Our target was flavodoxin, a small bacterial protein that carries electrons on a flavin cofactor. The site was a patch of its surface loops, mixing acidic, aromatic and small residues, and the binder was an antibody Fv.

Target sequence: MKIGLFYGTTSAATEEVANLIQENLESCEVELFDIYKEPLEKISEFENIIIGCPTWDIGLLQEDWRSKFDELDSIDFSNKKVAYFGCGDQHVYSGTFLDALGTLEEKITAKGGSTIGLWPVDGYSFDYSKAQKDDKFVGLGIDNDNEPELTEERVEAWCKQIESEFA

Starting design: VH: QVQLVQSGAEVKKPGASVKVSCKASGYTFTDYLMHWVRQAPGQGLEWMGYIMPEDGLTKYAQNFQDRVTMTRDTSISTAYMELSRLRSDDTAVYYCARQEVIPVLTYIGYWGQGTTVTVSS VL: DIVMSQSPSSLSASVGDRVTITCKSSQSLFVPKLGLHRVAWYQQKPGKSPKLLIYWTNLLESGVPDRFSGSGSGTDFTLTISSLQPEDFATYYCQQFLLGRTFGQGTKLEIK

In silico complex, binder last:
């Protein structure tokens, strides 16, 4: 199974999680794309997509995703399954936790994408998130600022889940 | 000049429901969480829950989970709290209160004037 | 729910006195990135809505006099009024805002 993972990162944090995801999808051919370096049109080459984006400051998209946000309008996500992951700080940015995932999922779904990899909000402490729908986030939330010890098990469990959902 | 203006006092019998309104002005209603807090006579403050007006997402305190419903009407910048199956110990002043969603400012800063609800047989 | 245990329940003091009110949480409210605890303090006068005094342990809300201060260590928090004024006689509440919201039972500060 071929998977394209597209991520934006300003620090190494999102890239490190992207590498951990690739390692945990051993039965898949996961190709990593840093969207600063690579054109978003590469998304068209994949039916199975993973999107990675940290939430910055007051709920902002990471800079590279922000600069390329409108380019998503020219991509047809019909027949594509898309999983999302992102880093955030549930305590300092409790009112905008993982908002970038909600923003990207909304845009990509409007272009025909099918969201997979929904992840329970249970176990997190936050006030509000654009990424929350009912009792789930639209993707995997990672909090290395407050809960770094949970990252490896969360990624492992989520990868097992999305491998099944991509199939 | 943020202002939260609540509906008037209510008298109810046990078993009834009450719906309190809170009209917001002086800010963008959909950008802020709206909390509800009550205070029984001579007692402390008791948090009931909140609603995000933008999408209607709610979180309720455990003690109220099965009896409270929070809603809003964004066209008139008004939040509502409905408490069902009223008991005499629901007699209290009910407050709406606004919270910022932006970082560091995630505390309750502005309060309505309160609505007295009396439950008696 | 996170329990906030506040003491004393009432306190008598004179204008000019230094007053300390304490609050204890049932679990940590600490946020390492900020070095602060998610605790706030409110003042309420009879017949009035609560007024925010302090948030994030020790940050004063705009317009609050600097005779009010807050501190925290572990799960223990304090509100201090360094020199009481006539307008400070009220009930004071601590509040956690980490997971949901919980208020302490309140401390009524009365004129001696």
């Amino acid at each position: 199974m071929k998977i394209g993972l597209f991520y934006g990162t300003t620090s190494a944090a999102t890239e490190e999680v992207a590498n951990l995801i690739q390692e945990n999808l051993e039965s898949c051919e996961v190709e990593l794309f840093d969207i600063y370096k690579e054109p978003l049109e590469k998304i068209s080459e994949f039916e199975n997509i993973i999107i990675g984006c940290p939430t910055w400051d007051i709920g902002l998209l990471q800079e590279d995703w922000r600069s390329k946000f409108d380019e998503l309008d020219s991509i047809d996500f019909s027949n594509k399954k898309v999983a999302y992951f992102g880093c955030g700080d549930q305590h300092v940015y409790s009112g905008t936790f993982l908002d970038a995932l909600g923003t990207l999922e909304e845009k990509i779904t409007a272009k025909g994408g099918s969201t997979i990899g929904l992840w329970p909000v249970d176990g997190y402490s936050f006030d509000y998130s654009k990424a929350q729908k009912d009792d789930k986030f639209v993707g995997l939330g990672i909090d290395n600022d407050n809960e770094p010890e949970l990252t490896e098990e969360r990624v492992e469990a989520w990868c097992k889940q999305i491998e099944s959902e991509f199939a | 000049q943020v202002q939260l203006v609540q509906s008037g006092a209510e008298v109810k019998k046990p078993g009834a429901s009450v719906k309190v309104s809170c009209k917001a002005s002086g800010y963008t209603f959909t950008d802020y969480l709206m909390h509800w807090v009550r205070q029984a006579p001579g007692q402390g403050l008791e948090w009931m829950g909140y609603i995000m007006p933008e999408d209607g997402l709610t979180k309720y305190a455990q003690n109220f989970q099965d009896r409270v419903t929070m809603t809003r009407d964004t066209s008139i910048s008004t939040a509502y709290m409905e408490l069902s199956r009223l008991r005499s110990d629901d007699t209290a002043v009910y407050y709406c209160a606004r919270q910022e969603v932006i970082p560091v400012l995630t505390y309750i800063g502005y309060w309505g004037q309160g609505t007295t609800v009396t439950v008696s047989s | 729910d996170i329990v906030m245990s506040q003491s004393p329940s009432s306190l008598s003091a004179s204008v000019g006195d230094r007053v300390t009110i304490t609050c204890k949480s049932s679990q940590s409210l600490f946020v390492p990135k900020l070095g602060l605890h998610r605790v706030a303090w409110y003042q309420q006068k009879p017949g009035k809505s609560p007024k925010l005094l302090i948030y994030w342990t020790n940050l004063l809300e705009s317009g609050v006099p600097d005779r009010f201060s807050g501190s925290g260590s572990g799960t223990d928090f304090t509100l201090t009024i360094s020199s009481l004024q006539p307008e400070d006689f009220a009930t004071y509440y601590c509040q956690q805002f980490l997971l949901g919201r919980t208020f302490g039972q309140g401390t009524k500060l009365e004129i001696k």

Every structure and outcome here was predicted by a structural model, so take them as plausible but untested. Residues are numbered sequentially along each chain, not by an antibody scheme. Binder residues are marked heavy or light, and unmarked ones belong to flavodoxin.

At the start, CDR-H2 gathered around Y128, CDR-H3 lay against I58, Y93 and G95, and the light chain met H91, V92, D89 and D145. Both chains reached D127. Each step edited the best design so far, the incumbent, and was judged against it.

## Step 1: light 98

Light L98Y ranked better and became the incumbent. The leucine, in CDR-L3, had simply rested against H91. Tyrosine kept that contact, added a hydrogen bond to the histidine and reached S125. A ring with a hydroxyl probably suited these polar neighbours, enough to offset the loss of light R38's hydrogen bond to the H91 backbone.

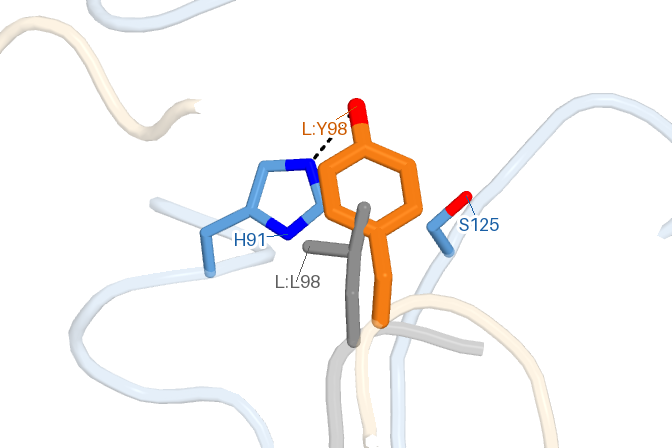
Light L98Y, with the old side chain in gray, the new one in orange, and target residues H91 and S125 in blue. Here and below, any dashes link polar atoms that lie close in one sampled model; the description keeps to bonds found in a majority of the models.

## Step 2: heavy 52

Heavy M52L was far less likely to bind, by the model, and was dropped. This CDR-H2 methionine had lain against Y128. With leucine, the antibody could not be placed reliably, so there were no new contacts to inspect. Both side chains are hydrophobic, but perhaps flexible methionine fitted the ring in a way that branched leucine could not.

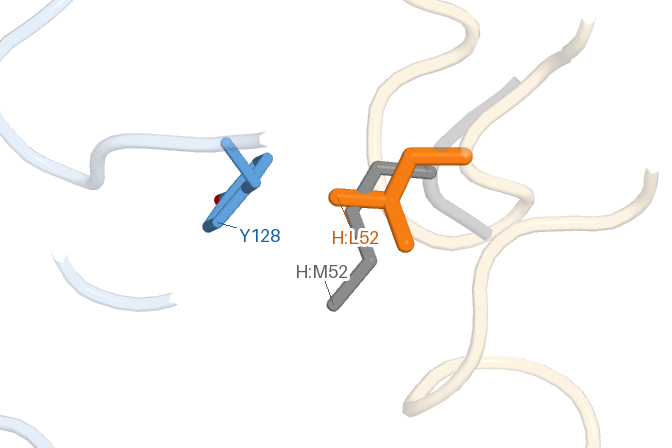
Heavy M52L beside target Y128.

## Step 3: heavy 33 and 57, light 101

Heavy L33Y, heavy L57T and light R101S together ranked far worse, and the incumbent stayed. The leucines, in CDR-H1 and CDR-H2, had flanked Y128, with heavy L57 also touching Q132, while light R101 had formed a salt bridge with D127. No trustworthy complex emerged. Disturbed packing and the missing charge were both plausible causes.

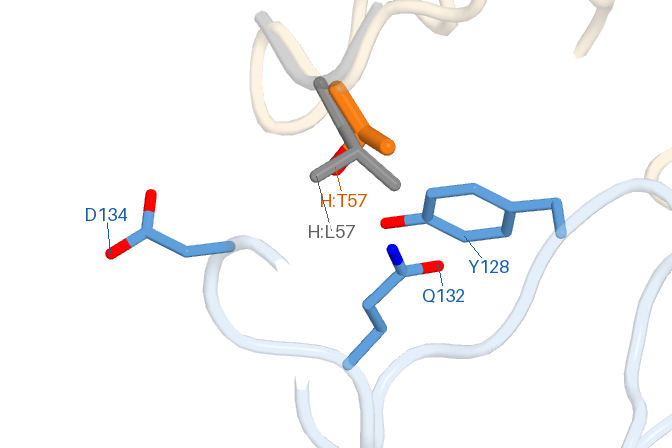
Heavy L57T, overlaid on the earlier design's pose, near target Y128, Q132 and D134.

## Step 4: heavy 33 and 57

Heavy L33T with heavy L57F was predicted to be very harmful and was discarded. Again the binding geometry was unresolved, this time with light R101 left in place. That suggested the leucine packing around Y128 was sensitive to size and shape, though either edit could have been responsible.

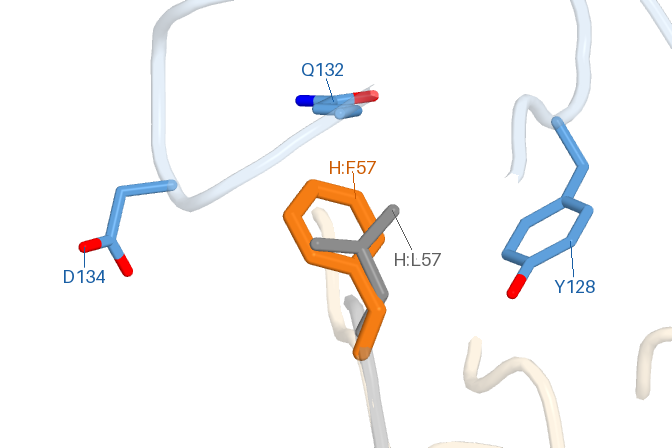
Heavy L57F, superimposed on the earlier design's pose, with target Y128, Q132 and D134.

## Step 5: heavy 103 and 106, light 38

Heavy P103G, heavy T106N and light R38K outperformed the incumbent in silico, and all were carried forward. In CDR-H3, glycine gave up proline's packing against I58 and Y93, while neighbouring heavy I102 settled onto I58. Where threonine had only grazed G95 and D127, asparagine hydrogen-bonded to S94 and the H91 backbone.

In CDR-L1, the arginine had been bonding to S94 and pairing with D127. Lysine instead lay against H91 and bonded to its backbone. The gain may have come from a better polar fit along that loop, but no single edit could take the credit.

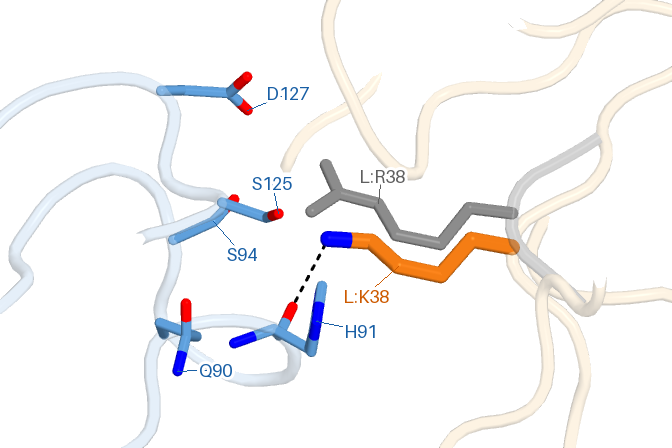
Light R38K among target Q90, H91, S94, S125 and D127.

## Step 6: light 38

Light K38L was predicted to bind far worse, so lysine stayed. Its amino group had donated a hydrogen bond to the H91 backbone, which a leucine side chain cannot do. The variant had no dependable placement, but since arginine and lysine had both been accommodated, I would infer a preference for a long, positive donor.

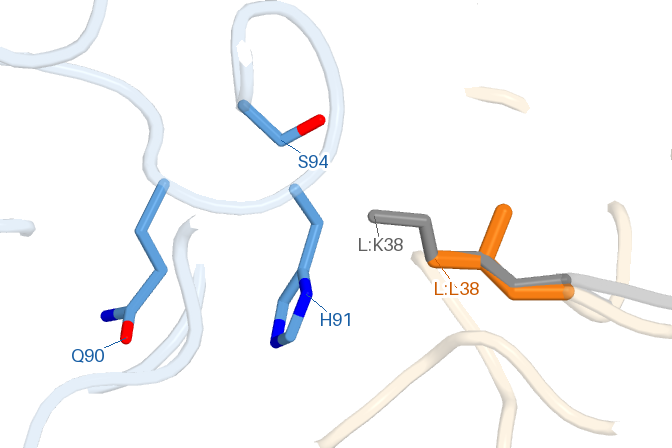
Light K38L near target Q90, H91 and S94.

## Step 7: heavy 55 and 99, light 98

Heavy D55L, heavy Q99Y and light Y98S underperformed badly in silico and were set aside. The original residues had hydrogen-bonded to Y128, D127 and H91, respectively, so the edits touched much of the site at once. Losing those bonds was a reasonable explanation, although the model offered no credible complex to check it against.

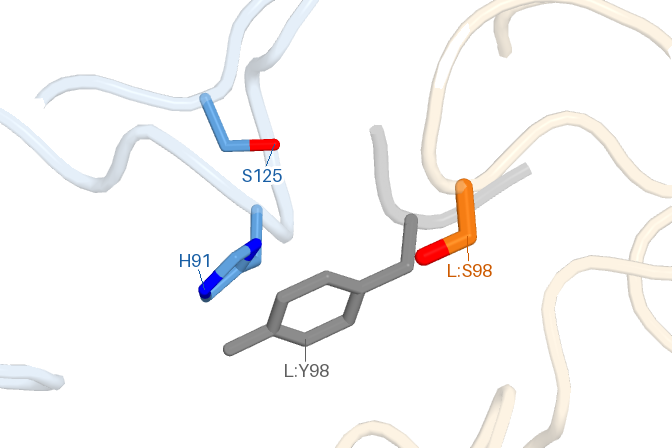
Light Y98S next to target H91 and S125.

## Step 8: heavy 101, 104 and 106

Heavy V101T, V104N and N106R ranked worse, leaving the incumbent in place. Threonine lost valine's contact with G95, although the new asparagine pressed more closely on Y93. Arginine lay against G95 without the hydrogen bonds that heavy N106 had made to S94 and H91, and light K33 slipped off V92. The added packing apparently did not repay those losses.

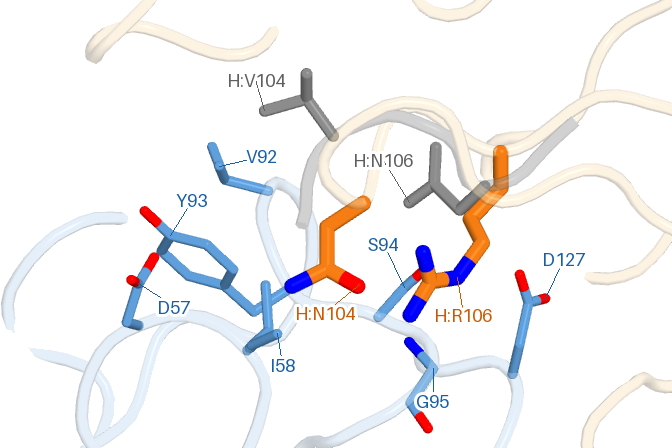
Heavy V104N and N106R, with target residues including Y93, S94, G95 and D127.

## Step 9: light 34

Light L34Y was predicted to be harmful and was not kept. Tyrosine sat against V92, just as the CDR-L1 leucine had, while neighbouring light K33 shifted its packing from V92 to D145. The larger ring may have crowded the lysine, but the contacts did not clearly explain the result.

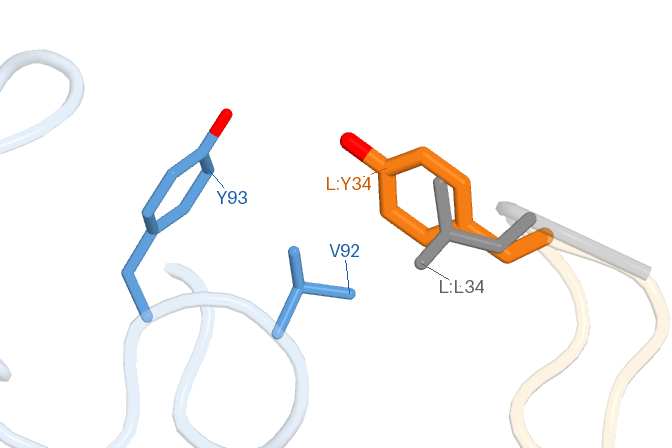
Light L34Y beside target V92 and Y93.

## Step 10: heavy 104, light 99

Heavy V104I with light L99D was more likely to bind, by the model, and became the incumbent. Isoleucine only brushed V92 and Y93, like the valine before it. In CDR-L3, aspartate kept leucine's contact with S125 and added a hydrogen bond to it. A carboxylate is a natural partner for serine, making that the likelier source of the gain, though the edits were not tested separately.

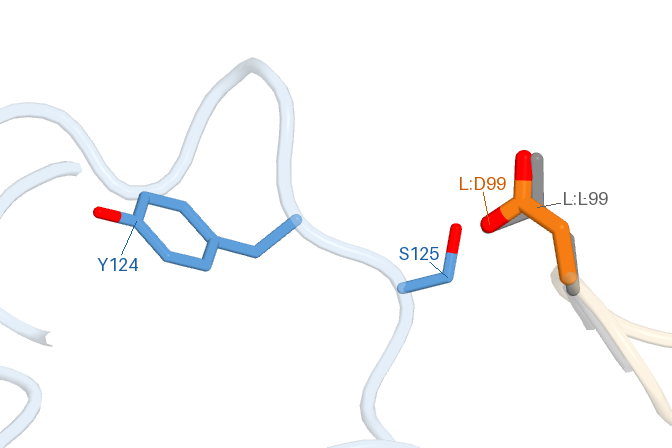
Light L99D with target Y124 and S125.

## Step 11: heavy 101 and 104, light 101

Heavy V101L, heavy I104V and light R101W underperformed in silico, and the incumbent held. Leucine reached Y128 as well as G95, and valine sat closer to V92 and Y93. Tryptophan, however, found no lasting contact where arginine had paired with D127. Packing on that aspartate also passed from heavy Y50 to heavy L33. The lost salt bridge probably outweighed the extra hydrophobic contact.

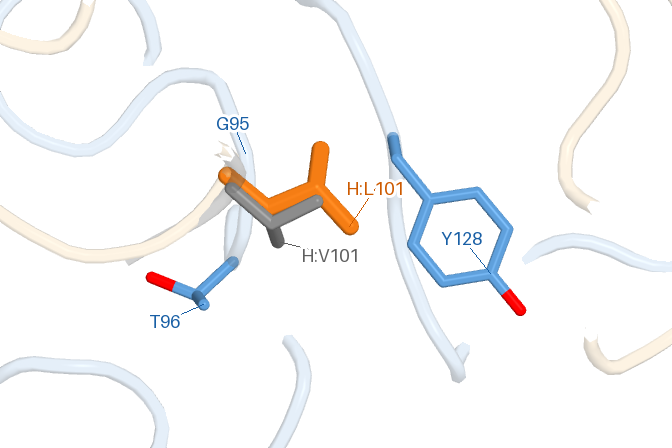
Heavy V101L near target G95, T96 and Y128.

## Step 12: heavy 99 and 104, light 33

Heavy Q99K, heavy I104F and light K33Y ranked far worse and went no further. Light K33 had formed salt bridges with D89 and D145, which neutral tyrosine could not reproduce. The other edits replaced a hydrogen-bond partner of D127 and added bulk near V92 and Y93. With no convincing bound structure, the cause remained open.

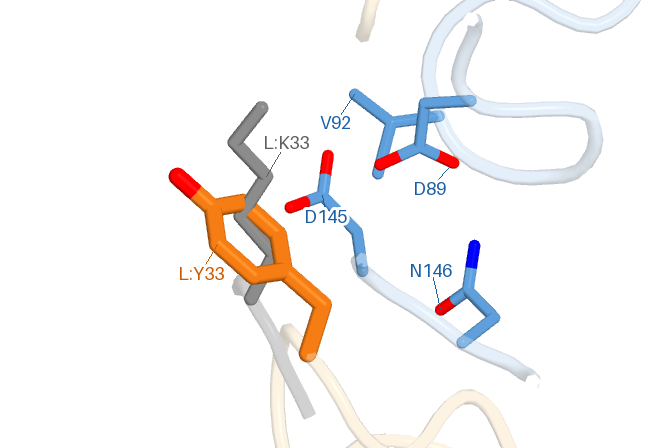
Light K33Y among target D89, V92, D145 and N146.

## Step 13: heavy 99 and 106, light 31

The variant with heavy Q99N, heavy N106E and light V31L was predicted to bind worse and was dropped. The shorter asparagine no longer reached D127. Glutamate gave up the bond to S94 and brought negative charge close to D127, where it was probably repelled. Light L31 still touched H91.

Nearby, heavy I104 and L105 engaged Y93 and V92, the latter with a backbone hydrogen bond. But heavy V101, heavy I102 and light K33 lost their packing on G95, I58 and V92, respectively.

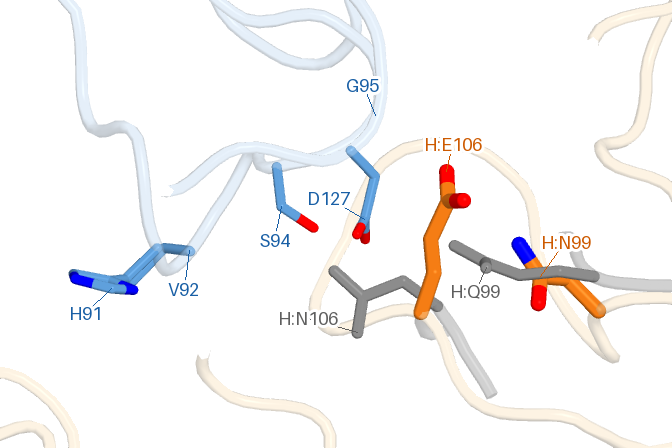
Heavy N106E and Q99N with target H91, V92, S94, G95 and D127.

## Step 14: heavy 103, light 33

Heavy G103D with light K33H was less likely to bind, by the model, and the incumbent stood. Aspartate, like glycine, only skimmed the target, though it now approached acidic D57. Histidine hydrogen-bonded to D89 and touched D145, but lysine's salt bridges and its contact with V92 were gone. A mostly neutral ring was presumably a poor substitute for a full positive charge.

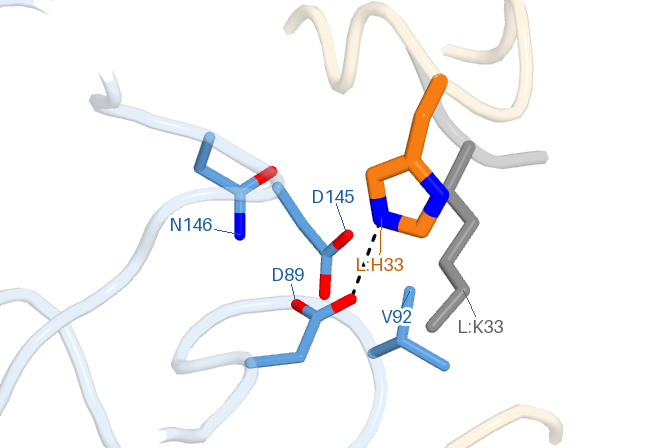
Light K33H beside target D89, V92, D145 and N146.

## The overall best

The design from step 10 finished on top and ranked far better than the start. It carried heavy P103G, V104I and T106N, with light R38K, L98Y and L99D, and its interface was predicted with confidence.

Final design: VH: QVQLVQSGAEVKKPGASVKVSCKASGYTFTDYLMHWVRQAPGQGLEWMGYIMPEDGLTKYAQNFQDRVTMTRDTSISTAYMELSRLRSDDTAVYYCARQEVIGILNYIGYWGQGTTVTVSS VL: DIVMSQSPSSLSASVGDRVTITCKSSQSLFVPKLGLHKVAWYQQKPGKSPKLLIYWTNLLESGVPDRFSGSGSGTDFTLTISSLQPEDFATYYCQQFYDGRTFGQGTKLEIK

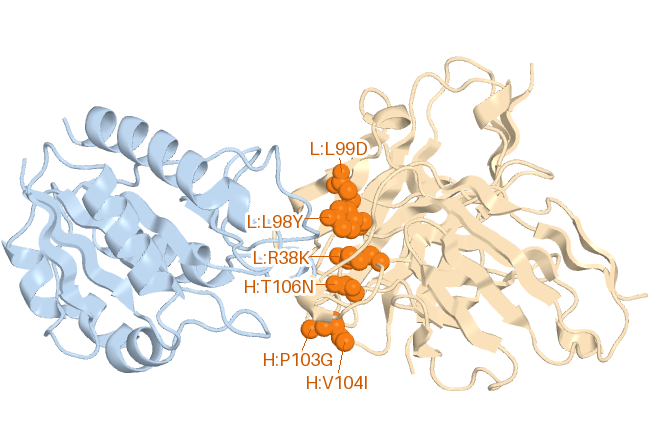
The final complex, with flavodoxin in pale blue, the antibody in pale orange, and side chains that differ from the start as orange spheres.

So what did this target want? The predictions favored positive charge facing its aspartates: light K33 at D89 and D145, and light R101 at D127, supported by hydrogen bonds from heavy Q99 and Y50. Around Y128, they favored methionine at heavy 52 and leucines at heavy 33 and 57, with heavy D55 supplying a hydrogen bond.

At H91, S94 and S125, they favored polar partners, namely light Y98, light K38, heavy N106 and light D99, although the last three arrived alongside other edits. Aliphatic residues completed the fit, with light V31 and L34 on H91 and V92, and heavy V101 and I102 on G95 and I58.

The clearest things to avoid, each tested alone, were leucine at heavy 52 or light 38 and, less severely, tyrosine at light 34. More tentatively, the combined edits argued against placing acids near the target's aspartates, or giving up the salt bridges of light K33 and R101.